User: The target is a transglutaminase-like putative cysteine protease from Pseudomonadota, possibly a single domain of it: MAEKILKDEILDGSAFEVVLGSRYCDTDRLADFAWKNFSATPLGWPRVQAIVDFVHSRIVFNYEKADPLRTAFGGFNDRTGVCRDFAHLAITLCRCMSIPTRYCTGYLGDIGVPKDPNPMDFSAWCEVYFSGRWCTVDARHNTPRIGRILMATGRDATDVDLSTAFGPAVMKRFEVATEELTG

The starting binder is a nanobody: QVQLVESGGGLVQAGGSLRLSCAASGRSLSGYSMAWFRQAPGKEREFVAAVQWDGRTHYADSVKGRFTISRDNAKNTVFLQMNSLKPEDTAVYYCAAGPGLTPDSVGGIVLYWGQGTQVTVSS

The two are predicted to dock like this:
């Protein structure tokens, strides 16, 4: 599906930015791996899910292993990282398969799941363009989650900084956070 | 979280038959290739059979004609019918799932492994 959409329908006039490599999404280093391992799946969402399952299983989440210089290929090799590393690898593998993706950052509350003891719950994930809309994909958690506040999007983490992320989206976060206590 | 659980193993006399089952839980694996591998004591794990998402099958030469792999996507289950069993078929049999378990990608990624089920063929 996503591969056909790119072939027959141009996204919002920005198609190249969501399917080409970037500073942290080094598609040139993962293209052969991606083709070998994901080309045999059904096209469309099944392929996206296979990529997400792989990334979820490949990288072990570890706050102490955060590295602002790590690329998608770095995360693939190191097998450790934080939310940005999951997002970068998922984005990179999707782009290798010509699936339009973008990097997302924002707030993810602990609604419907056990509370995370960290004092701040900012997160990174990605979105895949699918039939005219952007769909949330989160390889770190690899389950449906609610309570997301999208603050910024870009090609990869380079395009998103904290000052940009705190714009208009911050106002809606307060209401979502108060509902978390019932879970 | 996807889990694979094998069943149907046991002891059987040479020439006999067994049917292995592998039930997947957590979510549907209908878009994946499913496979069976086996490992005899002191040997490396080896490919036995695979069935792709579209139903195409592939078999190791050592089992061709004797084993049949099939899947039931509604039950999220893959089966291995083993006929004309030989003592050399004795092994732990593992269920596997992944996107790259196709005839073109032998040795591709296995995302999920089962715990294994023992098959012992006595002479």
């Amino acid at each position: 599906m996503a591969e056909k959409i790119l072939k027959d329908e141009i996204l919002d006039g920005s198609a190249f930015e969501v399917v080409l490599g970037s500073r942290y999404c080094d598609t040139d280093r993962l293209a052969d791996f991606a083709w070998k391992n994901f080309s045999a799946t059904p096209l469309g969402w099944p392929r996206v899910q296979a990529i997400v399952d792989f990334v979820h299983s490949r990288i072990v989440f570890n706050y102490e292993k955060a590295d602002p210089l790590r690329t998608a290929f770095g995360g693939f090799n190191d097998r450790t990282g934080v939310c940005r590393d999951f997002a970068h690898l998922a984005i990179t593998l999707c782009r290798c398969m010509s699936i339009p993706t973008r990097y997302c950052t924002g707030y993810l509350g602990d609604i419907g799941v056990p509370k995370d003891p960290n004092p701040m719950d900012f997160s990174a994930w990605c979105e895949v363009y699918f039939s005219g809309r952007w769909c949330t994909v989160d390889a770190r958690h690899n389950t449906p989650r609610i309570g997301r506040i999208l603050m910024a999007t870009g090609r990869d983490a380079t395009d998103v900084d904290l000052s940009t992320a705190f714009g208009p989206a911050v106002m809606k976060r307060f209401e979502v956070a108060t509902e978390e206590l019932t879970g | 979280q996807v889990q694979l659980v094998e069943s149907g193993g046991g002891l059987v006399q040479a020439g006999g038959s067994l049917r292995l089952s592998c039930a997947a839980s957590g979510r549907s694996l209908s878009g994946y290739s499913m496979a069976w591998f086996r490992q005899a004591p002191g040997k490396e794990r080896e490919f036995v059979a695979a069935v792709q998402w579209d139903g195409r099958t592939h078999y190791a030469d050592s089992v061709k004609g004797r084993f049949t792999i099939s899947r039931d996507n509604a039950k999220n289950t893959v089966f291995l019918q083993m006929n004309s069993l030989k003592p050399e078929d004795t092994a732990v049999y593992y269920c596997a799932a992944g996107p790259g378990l196709t005839p073109d990608s032998v040795g591709g990624i296995v995302l999920y492994w089962g715990q294994g089920t023992q098959v012992t063929v006595s002479s």

Where do they meet?

Model: The target offers a helical surface that includes Phe33, Asn37, Phe38, Pro46, Gln49, Ala50, Asp53 and Phe54, beside a loop carrying Ala40, Thr41 and Pro42. Numbering is sequential along each chain, without an antibody scheme. All structures and effects here come from a computer model, not from measurement. Each mutant is compared with the reference, the best design up to that point.

User: Should G31T be considered a gain-of-binding mutant?

Model: Yes, it is predicted to gain binding. In the binder's CDR1, Gly31 only grazes the target's Pro42, whereas threonine rests against both Pro42 and Pro46. The added side chain probably fills space beside these nonpolar rings. This mutant becomes the reference.

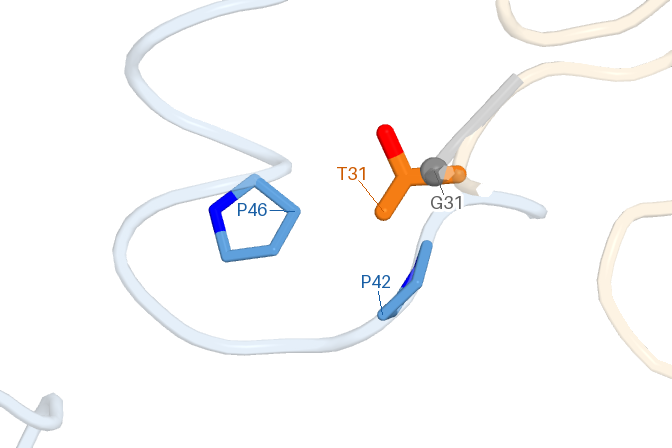
G31T beside the target's Pro42 and Pro46, with the old residue gray, the new one orange and target residues blue. Only one of the repeated predictions is pictured each time, with dashes for its possible hydrogen bonds; the text follows the consensus of the predictions, so the two can differ.

User: If G108D were made, would binding suffer?

Model: Yes, predicted binding would suffer. Gly108 in CDR3 brushes the target's Asn37, while aspartate makes only glancing contact with the target's Arg58 and Arg79. The loop may need glycine's small size or flexibility here.

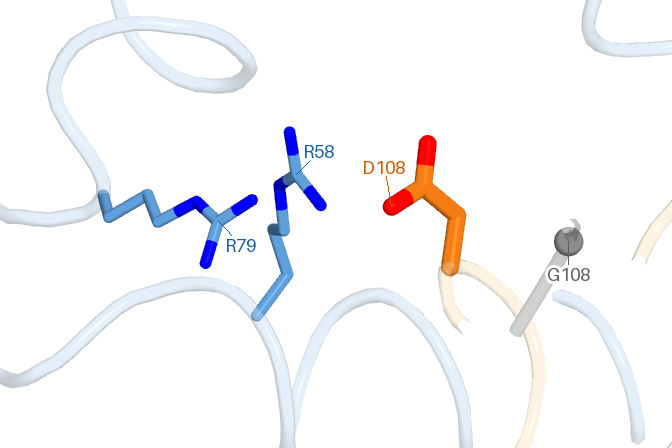
G108D with the target's Arg58 and Arg79, the old binder overlaid on the new pose.

User: Would Y32T tighten or loosen the grip on the target?

Model: Loosen it greatly, by prediction. Tyr32 in CDR1 lies against the target's Ala50 and hydrogen-bonds to its Asp53. With threonine, the model finds no reliable placement for the binder. Threonine has a hydroxyl too, but presumably lacks the ring's reach and surface.

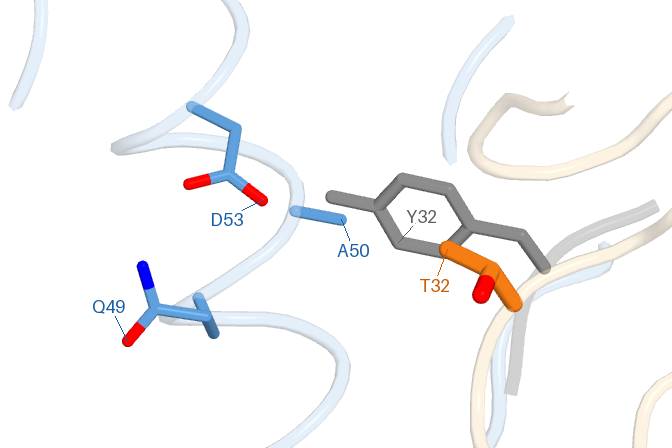
Y32T with the target's Gln49, Ala50 and Asp53.

User: Is binding better after P99N, or not?

Model: Not. It is predicted to be far worse. Pro99 in CDR3 sits against the target's Phe38, and the asparagine mutant has no trustworthy pose. A polar amide is probably a poor partner for that aromatic ring, and the loop loses proline's stiffness.

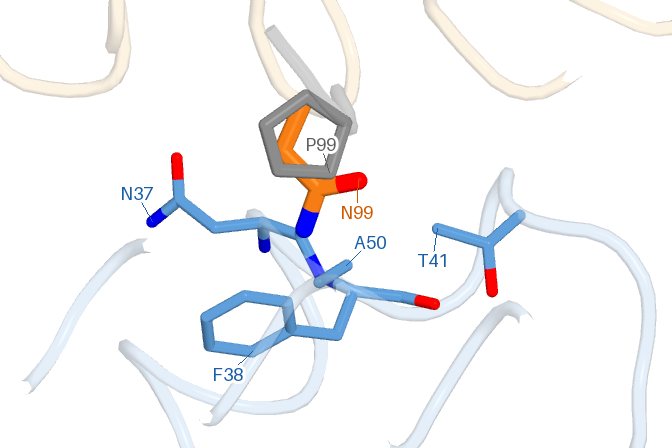
P99N overlaid on the earlier design's pose, with the target's Asn37, Phe38, Thr41 and Ala50.

User: Does P99D render the binder less effective?

Model: Yes, much less effective in the model, again without a dependable pose. Aspartate likewise gives up the proline ring, and placing a charge against the target's Phe38 is likely to be costly.

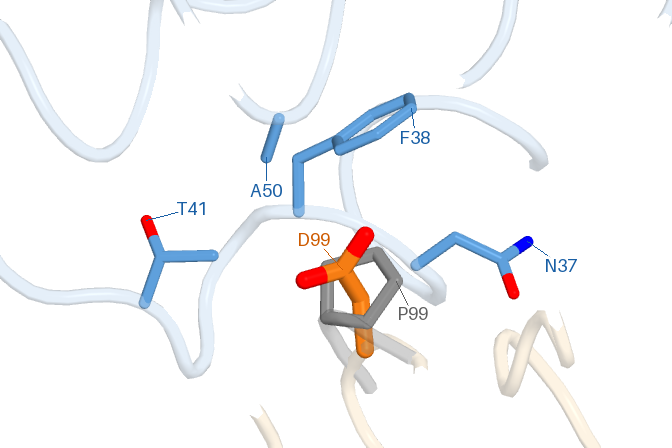
P99D overlaid on the earlier design's pose, with the target's Asn37, Phe38, Thr41 and Ala50.

User: Would you expect W53S to help this binder engage the target?

Model: No, it is expected to hinder engagement severely. The binder's Trp53, in CDR2, hydrogen-bonds to the backbone of the target's Ala40 and covers Thr41 and Pro42. Serine merely skims Ala40 and Pro42. It seems too small to supply either the bond or the broad surface.

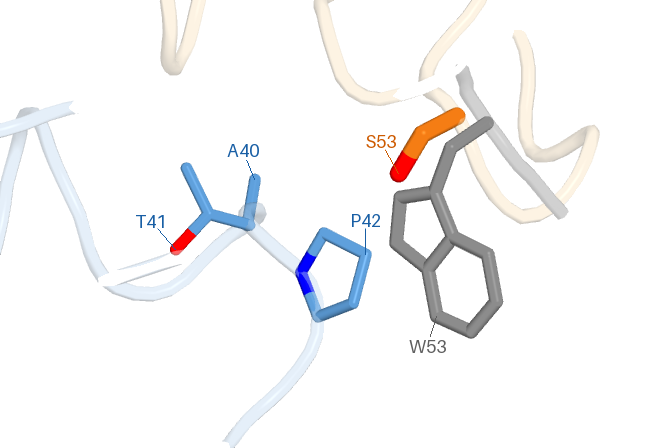
W53S with the target's Ala40, Thr41 and Pro42.

User: Should I109T count as a gain of binding?

Model: No, the predicted loss is large. Ile109 in CDR3 nestles against the target's Phe33, Asn37 and Phe54, and its backbone hydrogen-bonds to Asn37. Threonine still touches Phe33 and hydrogen-bonds to Asn37, but loses Phe54. This aromatic patch apparently prefers the larger, fully nonpolar side chain.

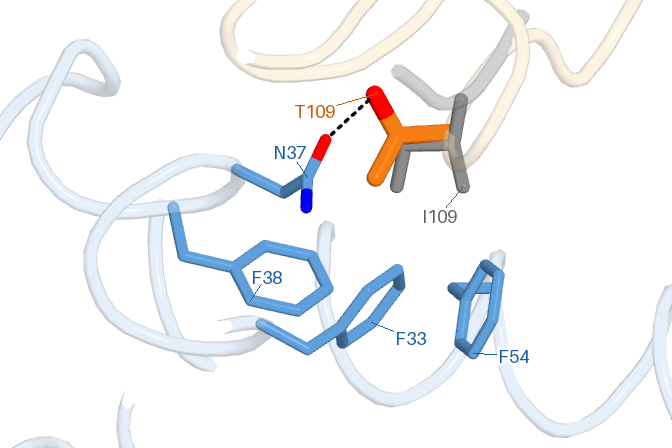
I109T with the target's Phe33, Asn37, Phe38 and Phe54.

User: With Y32D, would binding suffer?

Model: Yes, heavily, according to the model, which cannot settle on a pose. Aspartate, like threonine, removes the ring that meets the target's Ala50. It also replaces a hydrogen-bond donor to the target's Asp53 with a charge that may repel it.

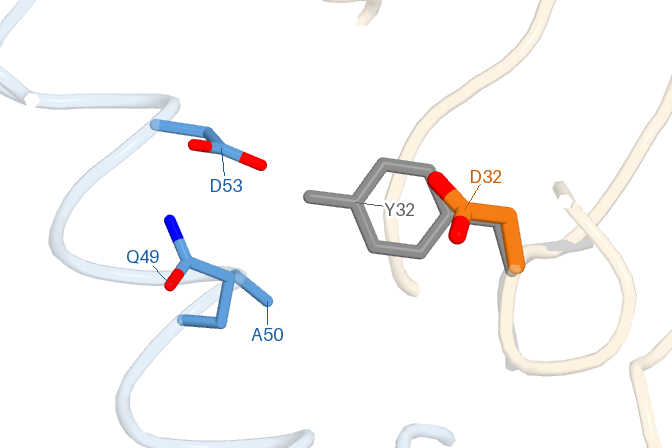
Y32D with the target's Gln49, Ala50 and Asp53.

User: Would D104S tighten or loosen the grip?

Model: Neither, likely, as predicted binding is about the same. Neither aspartate nor serine at this CDR3 position keeps a lasting contact with the target, which may explain the indifference. The reference keeps Asp104.

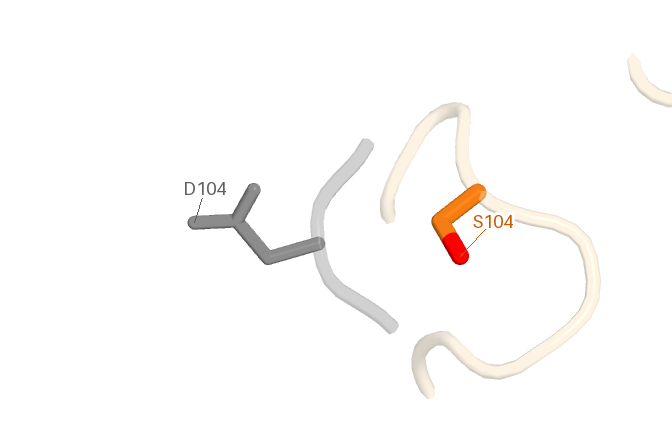
D104S, the old binder overlaid on the new pose, with no target residue near enough to show.

User: Is binding better after R27Y?

Model: No, the prediction is far worse. Arg27 in CDR1 forms a salt bridge with the target's Asp53, and the tyrosine mutant has no convincing placement. A neutral ring cannot replace that charge pairing, which suggests the bridge helps anchor the binder.

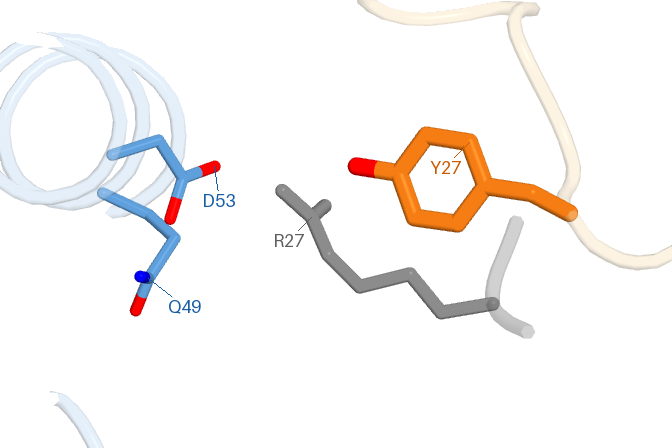
R27Y with the target's Gln49 and Asp53.

User: Does P99F make the binder less effective?

Model: Yes, far less effective by prediction, and its position on the target is uncertain. Phenylalanine might in principle stack with the target's Phe38, so nonpolar character alone seems insufficient. Proline's compact shape or backbone constraint would better account for all the results at this position.

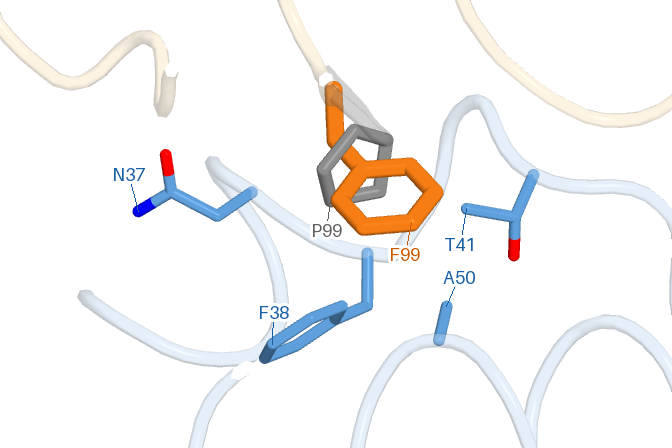
P99F with the target's Asn37, Phe38, Thr41 and Ala50.

User: Would you expect L111F to help engagement?

Model: No, it should hinder it badly in the model. Leu111 in CDR3 fits against the target's Asp53 and Phe54, while phenylalanine yields no credible pose. The rigid ring may be too bulky for that space.

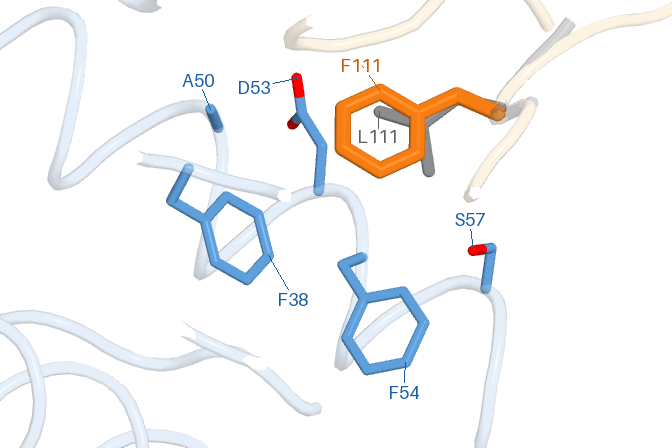
L111F with the target's Phe38, Ala50, Asp53, Phe54 and Ser57.

User: Should L111I be considered a gain-of-binding mutant?

Model: Yes, a gain is predicted. Isoleucine touches the same target residues, Asp53 and Phe54, and the binder's neighbouring Tyr112 now leans on Asp53. Branching nearer the backbone may improve the fit without adding bulk. This mutant, carrying G31T and L111I, becomes the reference.

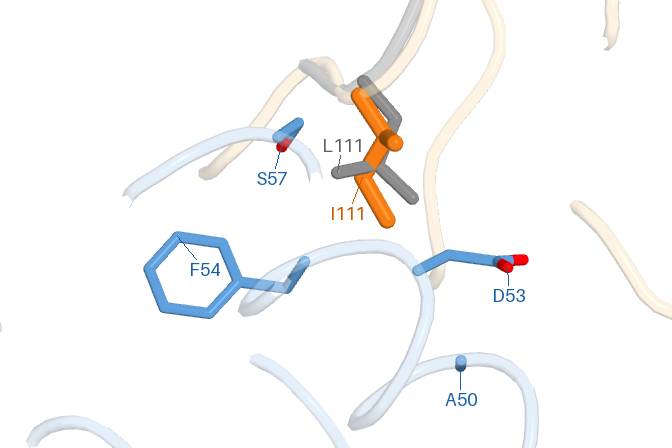
L111I with the target's Ala50, Asp53, Phe54 and Ser57.

User: If G108D were made in this reference, would binding suffer?

Model: Yes, predicted binding would suffer greatly. Glycine's light touch on the target's Asn37 gives way to salt bridges with its Arg58 and Arg79. However, the binder's Ile109 loses its backbone hydrogen bond to Asn37, and Tyr112 no longer rests on the target's Asp53. The new charge pairs seem not to repay the disturbance to CDR3.

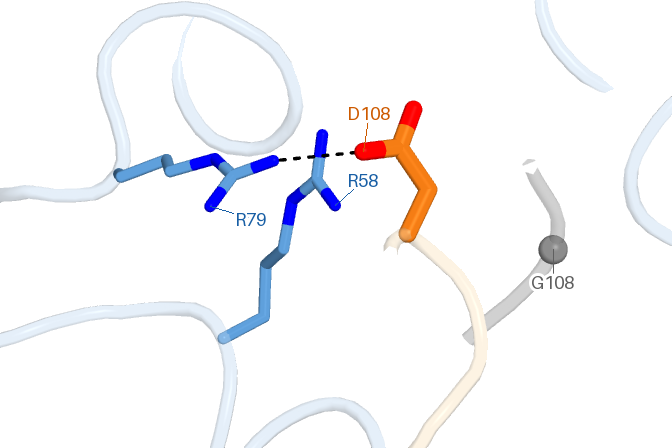
G108D with the target's Arg58 and Arg79, the old binder superimposed on the new pose.

User: And would P99N now tighten or loosen the grip?

Model: Loosen it sharply, the model says. Asparagine meets the target's Thr41 instead of Phe38. The binder's Tyr32 shifts its packing from the target's Ala50 to Asp53, while Ile109 loses its contact with Phe38 and Tyr112 its packing against Asp53. These wider changes suggest that proline helps organize the surrounding interface.

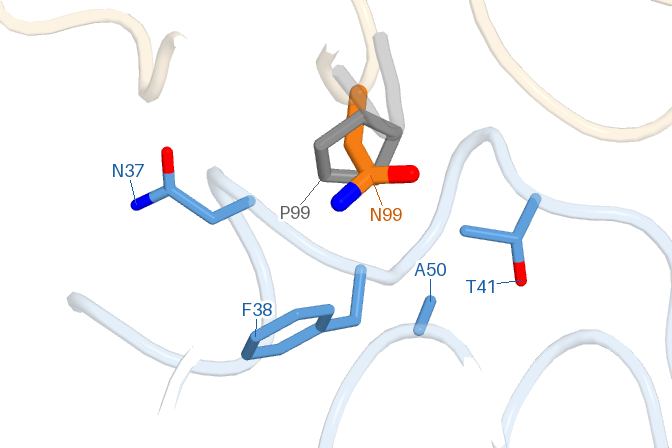
P99N with the target's Asn37, Phe38, Thr41 and Ala50.

User: Is binding better after T31P, or not?

Model: Not. It is computed to be far worse. Proline touches the target's Pro42 and Pro46 just as threonine does, so local contacts don't explain the drop. Farther away, the binder's Ile109 parts from the target's Phe38, and Tyr112 stops pressing on Asp53. A constrained CDR1 backbone might shift how the binder sits.

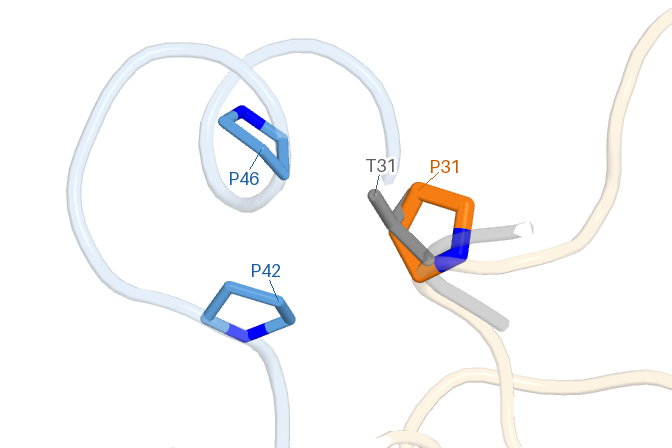
T31P with the target's Pro42 and Pro46.

User: Which design is best overall?

Model: The one carrying G31T and L111I. Its predicted binding is far better than that of the start, though the modelled interface is only moderately confident.

Its sequence is: QVQLVESGGGLVQAGGSLRLSCAASGRSLSTYSMAWFRQAPGKEREFVAAVQWDGRTHYADSVKGRFTISRDNAKNTVFLQMNSLKPEDTAVYYCAAGPGLTPDSVGGIVIYWGQGTQVTVSS

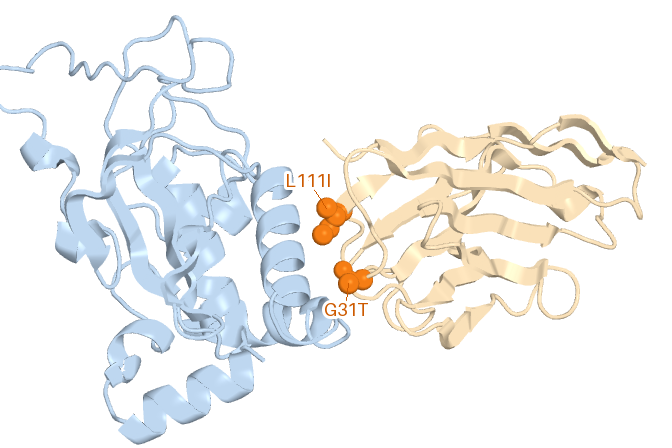
The final complex, with the target pale blue, the binder pale orange and side chains that differ from the start as orange spheres.

User: What does this target want from a binder?

Model: The predictions favor compact nonpolar side chains from CDR3 against the target's phenylalanines: Pro99 at Phe38, Ile109 among Phe33, Phe38 and Phe54, and Ile111 at Phe54. Around the target's Asp53, they favor the positive charge of Arg27 and the hydrogen-bonding ring of Tyr32, with Tyr112 alongside. At the target's Ala40 to Pro42 loop, they favor the binder's broad Trp53, with Thr31 reaching Pro42 and Pro46.

They argue against shrinking the binder's Tyr32 or Trp53, removing Arg27's charge, replacing Pro99, making position 109 polar, or putting a bulky ring at 111 or proline at 31. They also favor glycine over aspartate at 108, even when aspartate forms salt bridges.